# Fitting a minibinder to the strands and loops of an SbsA Ig-like domain

How can a small protein grip a surface where greasy side chains lie among charges and exposed backbone? It has to cover the nonpolar groups while finding partners for the polar ones it takes away from water. Here that surface belongs to an SbsA Ig-like domain-containing protein from a marine metagenome.

Target sequence: MKFLKTSVLALAAVFAMGNLASAETVTFTGIAYGTTLTSEQTVLPDGNILVISTNHSIWVQDGLPEGFPSNVSANCQNSGLRSPEFANLGTTWTCTATDIDGDGFINTGGDANPDWSGCFFKTVAGWGKYAGVTVSGKCAFGGNISADGTDWSLTWTGEITTP

Starting minibinder, 86 residues: MKEAMESFLRALENVERQNPGMSPEDREELESFKRELEDMIERDGDPSVKEELRRLLERIDRFKTKFPAYKVPFDLNAEKARKALE

Predicted complex (target, then binder):
């Protein structure tokens, strides 16, 4: 048997293993249980309403890759414009979320649709186990939980890609 | 006055749409406000509409305390409606 065949197999094996180290993408779902901490609404000269708010939430997720905790604690800052009838004229938010190990990520999102049908999010930074992780998805307001609307839920479906 | 009532009706529709988890009791109360506004809009110009609207605004003022995130639009539309009554 010629040595050339053995050398070719060894190179192919090394090259194939390198290619198999590529990123994995899986679909996941989640729900946030949130509490509004602050909400300031300012009537602008044109009659529109600027809304600046903050909240805290616990995220419960399903279908994340092995090794990722299903629960994270998050703090969000929201900014949006509403019509006088409180239709959405454009809303954006930034959230910082952390897990029990102190690892975490920052995501951003928004909704540009007047009927709130355009809720989206994506991860823009991460540390620890979330370093190099990309996430994007779509969301929907799940409704008020408390009678005063301070406590609420948000649901989502997304894709997560690990490095 | 008609314009003010139409604006308020749209605001109530947005509150309802944005709160899909609203309790059945609160949803029924909000729907009653919408129906009363729709009826008053159809009867615009009737002398009785002014007093009916005044009483409805009092009920809405009590209802809005359940939705503090909507205080500003409730207050704006209530103010517009009250100015139209004067």
């Amino acid at each position: 048997m010629k040595f050339l065949k053995t050398s070719v197999l060894a190179l192919a094996a090394v090259f194939a293993m390198g290619n198999l180290a590529s990123a994995e993408t899986v679909t996941f779902t989640g729900i946030a249980y949130g509490t509004t901490l602050t909400s300031e609404q300012t009537v602008l000269p044109d009659g529109n309403i600027l809304v600046i708010s903050t909240n805290h939430s616990i995220w419960v997720q399903d279908g994340l890759p092995e090794g990722f905790p299903s629960n994270v604690s998050a703090n969000c800052q929201n900014s949006g414009l509403r019509s006088p009838e409180f239709a959405n004229l454009g809303t954006t938010w930034t959230c910082t979320a952390t897990d029990i190990d102190g690892d975490g990520f920052i995501n951003t999102g928004g909704d540009a649709n007047p009927d709130w049908s355009g809720c989206f999010f994506k991860t823009v930074a991460g540390w620890g186990k979330y370093a190099g992780v990309t996430v994007s998805g779509k969301c929907a307001f799940g409704g008020n939980i408390s009678a005063d609307g301070t406590d609420w839920s948000l649901t989502w479906t997304g894709e997560i890609t690990t490095p | 006055m008609k314009e003010a009532m139409e604006s308020f009706l749209r605001a109530l529709e947005n509150v309802e749409r944005q709160n899909p988890g609203m309790s059945p009791e609160d949803r029924e109360e909000l729907e009653s406000f919408k129906r009363e506004l729709e009826d008053m809009i159809e009867r615009d110009g009737d002398p009785s509409v002014k007093e009916e609207l005044r009483r409805l605004l009092e009920r809405i003022d009590r209802f809005k305390t359940k939705f503090p995130a909507y205080k500003v639009p409730f207050d704006l539309n209530a103010e517009k409606a009250r100015k139209a009554l004067e």

Every structure and binding outcome here is a computed prediction, and none has been measured.

At the start, the binder's helix 1 lies along target loop residues Glu85, Phe86, Asp115 and Trp116, while helix 4 meets target strand residues Gln41, Val43 and Ile49. Each candidate carries replacements in the binder and is compared with the parent sequence, the best design so far.

## The binder's loops and the helices beside them

What does Pro20Ser+Asn77Asp do, when loop residue Pro20 grazes target Phe141 and Asn77 in helix 4 hydrogen-bonds to the backbone of target Pro84?

Predicted affinity decreases, and the candidate has no reliable placement on the target. Aspartate cannot donate a hydrogen bond as asparagine does, and serine may loosen the loop, so either could be responsible.

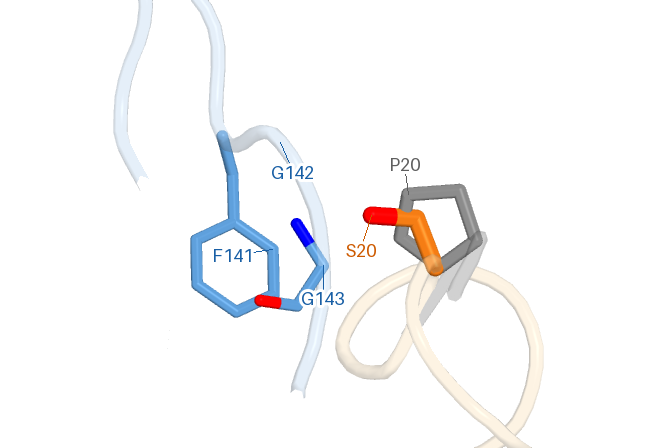
Pro20Ser overlaid on the parent's pose, with the old side chain gray, the new one orange, and target Phe141, Gly142 and Gly143 blue. Throughout, dashed lines are the polar contacts of just the one model drawn; only those that persist from model to model count as bonds in the text.

How does Ala69Val fare, at a loop position whose backbone hydrogen-bonds to target Gln41?

Predicted binding is essentially unchanged, and the parent sequence stays. Valine keeps the backbone bond, and its extra carbons appear to find no partner.

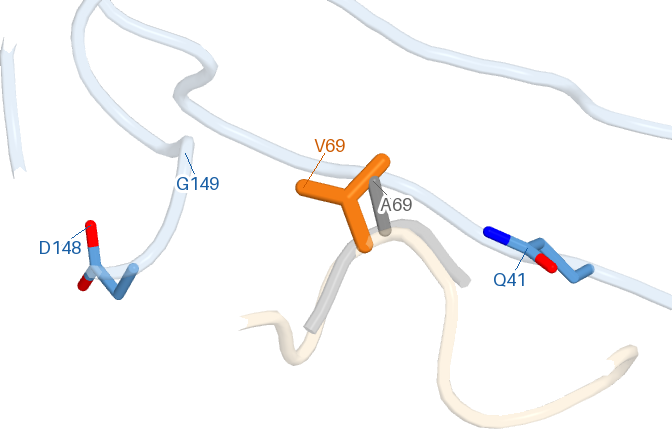
Ala69Val beside target Gln41, Asp148 and Gly149.

What about Gly21Ser+Tyr70Arg, in two loops where Gly21 brushes target Gly142, Gly143 and Asn144 and Tyr70 rests against target Phe86?

The candidate scores below the parent sequence, and its position is uncertain. Losing the packing between aromatic rings is a plausible cause, though the serine's effect cannot be separated out.

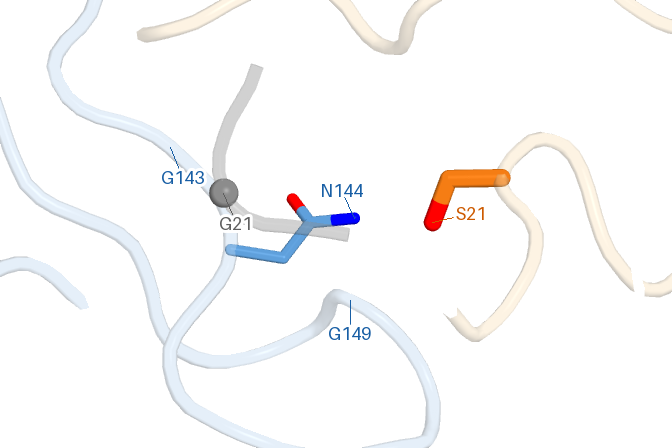
Gly21Ser overlaid on the parent's pose, near target Gly143, Asn144 and Gly149.

Ala11 in helix 1 sits against target Glu85, so what follows from Ala11Tyr?

The replacement is predicted to be damaging. No dependable arrangement of the complex emerges, but a rigid ring may be hard to accommodate where the helix runs close to the target loop.

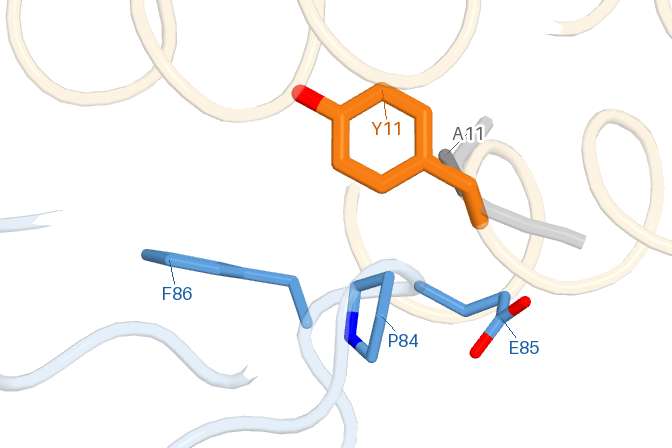
Ala11Tyr with target Pro84, Glu85 and Phe86.

What happens with Gly21Ile+Pro68Asn, given that Gly21 skims the target from Gly142 to Asn144 and loop residue Pro68 leans on target Asp148?

The result is a predicted loss, with no trustworthy picture of the new contacts. Both replacements alter the shapes a backbone prefers, so either might disturb its loop.

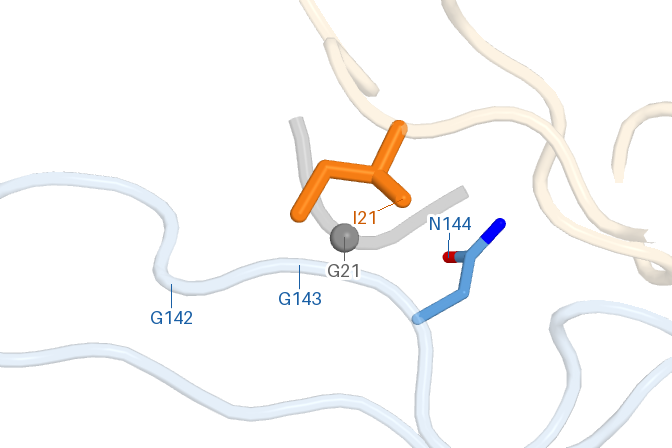
Gly21Ile overlaid on the parent's pose, by target Gly142, Gly143 and Asn144.

And Ala69Gln, where the alanine offers only its backbone bond to target Gln41?

Predicted affinity increases, and this candidate becomes the parent sequence. Gln69 keeps that bond and adds one to the backbone of target Asp148. Its long side chain and amide tip probably reach a polar partner that alanine and valine cannot use.

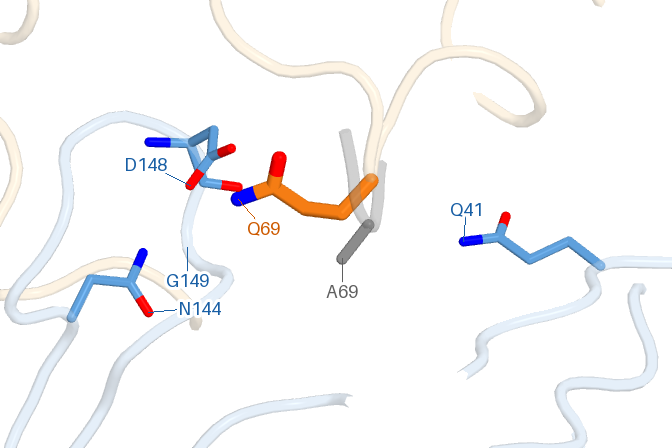
Ala69Gln among target Gln41, Asn144, Asp148 and Gly149.

## Helix 4 and the loop leading into it

What comes of Pro73Gly, at a helix 4 position that lies against target Ile49 and Phe86?

Predicted binding is reduced, and the binder cannot be placed with confidence. Glycine has no side chain to cover this nonpolar patch, and it may also fray the helix.

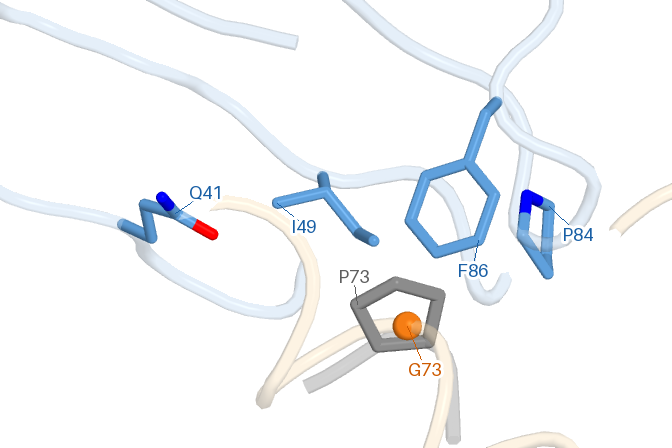
Pro73Gly facing target Gln41, Ile49, Pro84 and Phe86.

One turn along, Leu76 nestles against target Val43 and Ile49. How does Leu76Phe compare?

It scores below the parent sequence and leaves the docking unresolved. Both side chains are hydrophobic, which suggests that the ring's size or shape suits this spot poorly.

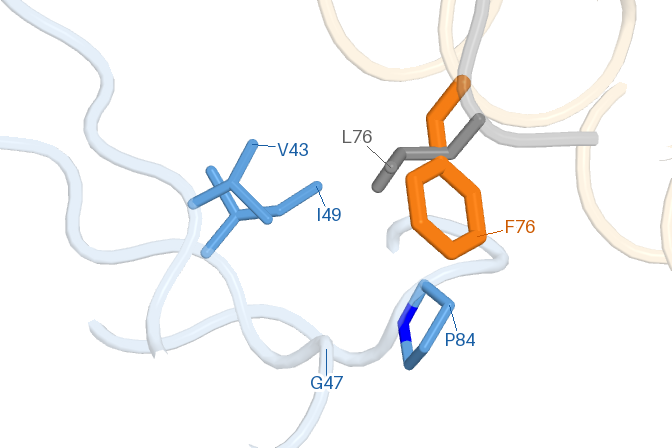
Leu76Phe near target Val43, Gly47, Ile49 and Pro84.

What is the effect of Phe67Asn+Gln69Lys, when loop residue Phe67 lightly contacts target Ala147 and Gln69 bonds to target Gln41 and Asp148?

Predicted affinity decreases sharply, and no clear binding mode remains. Lysine may fail to reproduce the amide's hydrogen bonding, or Phe67 may support the loop's shape; the pair does not tell these apart.

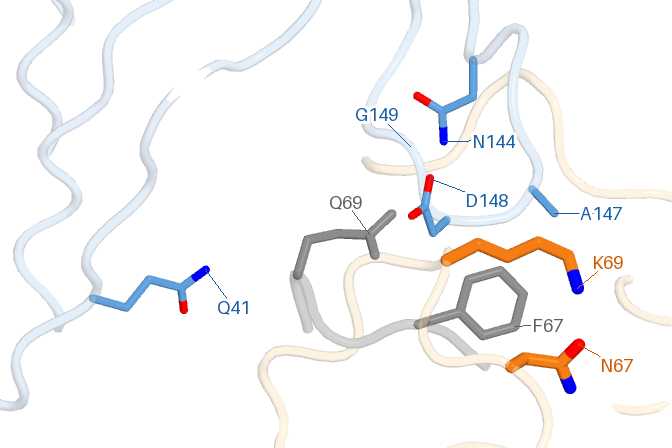
Phe67Asn+Gln69Lys overlaid on the parent's pose, with target Gln41, Ala147 and Asp148.

How about Pro73Ala, again replacing the proline that touches target Ile49 and Phe86?

It is predicted to be tolerated, with no clear gain, so the parent sequence stays. Ala73 loses target Ile49 but still meets Phe86. A methyl group and a preference for helices may supply what glycine lacks.

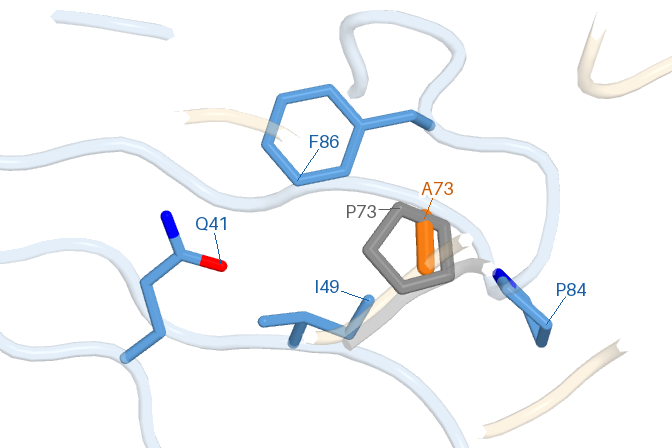
Pro73Ala beside target Gln41, Ile49, Pro84 and Phe86.

Where does Asn19Tyr+Gln69Pro lead, with loop residue Asn19 hydrogen-bonded to target Asn144, and Gln69 to target Gln41 and Asp148?

It brings a predicted loss. Tyr19 rests on target Asn144 without the hydrogen bond, while Pro69 keeps the backbone bond to target Gln41 and loses the link to Asp148. Either missing bond could contribute.

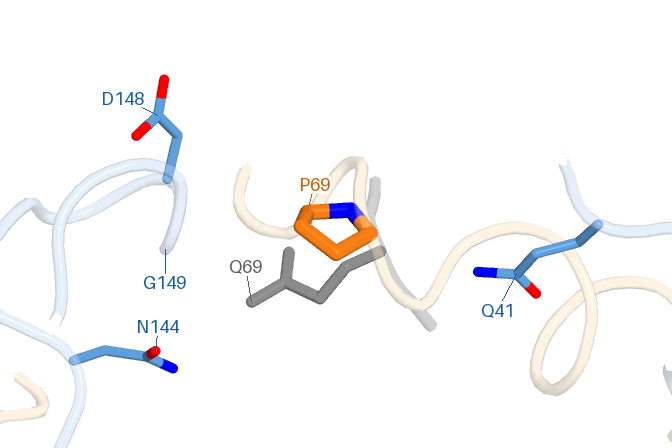
Gln69Pro with target Gln41, Asn144, Asp148 and Gly149.

## Helix 1 and the loop leaving it

In helix 1, Ser7 hydrogen-bonds to target Glu85, while Asn14 bonds to that residue's backbone and touches target Phe86 and Ala87. What does Ser7Asp+Asn14Arg do?

The candidate scores far below the parent sequence, and its contacts cannot be read reliably. Aspartate would put a negative charge next to the target's glutamate, and arginine may crowd the loop, but neither is tested alone.

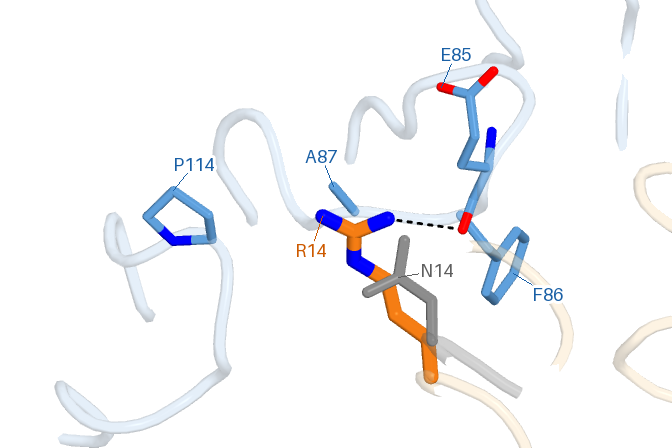
Asn14Arg near target Glu85, Phe86, Ala87 and Pro114.

What of Gln18Glu+Gly21Tyr, where Gln18 bonds to the backbone of target Phe86 and lies on target Trp116, and Gly21 just reaches target Asn144?

Predicted binding is greatly improved, and both replacements enter the parent sequence. On the target, Glu18 forms a salt bridge with Arg82, hydrogen-bonds to Trp116, lies against Phe141 and pairs backbone to backbone with Asn144. Tyr21 only grazes target Gly142, Asn144 and Ile145.

Elsewhere, binder Ser7 settles against target Glu85, and binder Gln69 bonds to the backbone of target Ala147 and rests on Asp148. Binder Pro20 loses its packing with target Phe141. A carboxylate suits the neighboring arginine and indole NH, an attractive explanation, although this candidate does not isolate it.

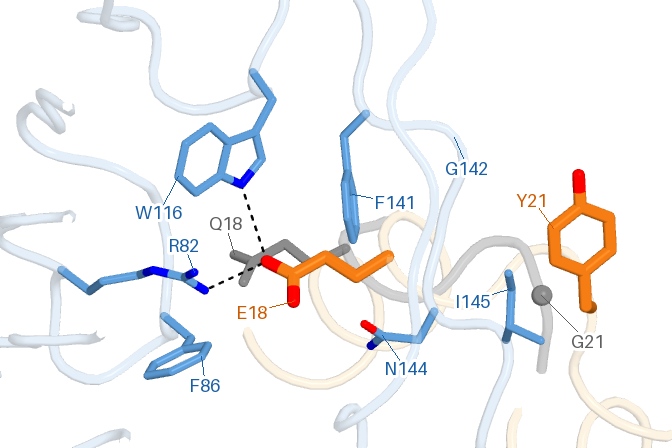
Gln18Glu+Gly21Tyr among target Arg82, Trp116, Phe141, Asn144 and Ile145.

How does Asn14Val+Pro73Ala turn out, with Asn14 bonded to the backbone of target Glu85 and Pro73 against target Ile49 and Phe86?

The pair is predicted to be advantageous and is carried forward. Val14 trades the hydrogen bond for packing against target Phe86 and Ala87, and Ala73 touches the same Phe86. Binder Arg17 gains a bond to the backbone of target Pro114, and binder Val72 regains contact with target Gln41. Since Pro73Ala alone is neutral in an earlier parent, valine's nonpolar fit is the likelier source, though the two may cooperate.

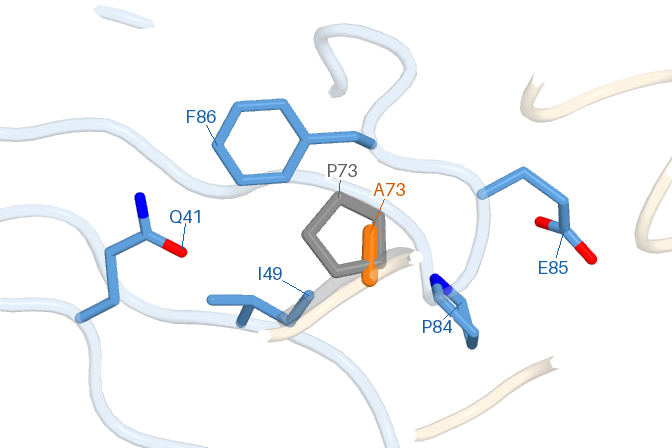
Pro73Ala with target Gln41, Ile49, Pro84, Glu85 and Phe86.

What changes with Ala11Leu+Tyr21Gly, when Ala11 meets target Glu85 and Tyr21 now rests on target Ile145?

Predicted affinity stays about level, and the parent sequence is kept. Leu11 still meets target Glu85, perhaps adapting where tyrosine cannot, while Gly21 makes no lasting contact. This hints that Glu18 matters more than Tyr21, unless leucine is masking a loss.

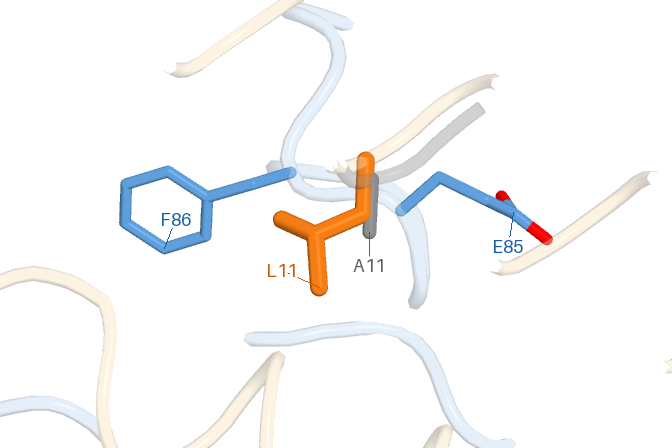
Ala11Leu beside target Glu85 and Phe86.

## The interface as a whole

Which design comes out best?

It carries Asn14Val+Gln18Glu+Gly21Tyr+Ala69Gln+Pro73Ala, scores far above the start, and has a confidently predicted interface.

Final sequence: MKEAMESFLRALEVVERENPYMSPEDREELESFKRELEDMIERDGDPSVKEELRRLLERIDRFKTKFPQYKVAFDLNAEKARKALE

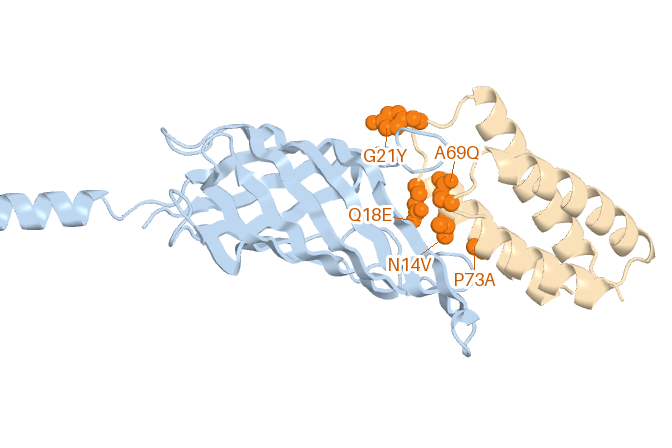
The final complex, with the target pale blue, the binder pale orange, and side chains that differ from the start as orange spheres.

What does this target want from a binder?

The predictions favor compact nonpolar side chains around target Phe86 and the nearby Val43 and Ile49, supplied by binder Val14, Val72, Leu76 and alanine or proline at 73, alongside the ring of Tyr70. They also favor well-matched polar partners: glutamine at 69 for the target backbone at Ala147 and Asp148, and probably glutamate at 18 for target Arg82 and Trp116. The best model retains binder Ser7 and Arg10 at target Glu85, along with hydrogen bonds from binder Asn19 and Asn77. Position 11 appears to accept alanine or leucine, and the tyrosine at 21 may be dispensable.

The predictions argue against tyrosine at 11, phenylalanine at 76 and glycine at 73. Less certainly, because the evidence comes from paired replacements, they discourage aspartate at 7 or 77, arginine at 14 or 70, and giving up the amides at 19 and 69.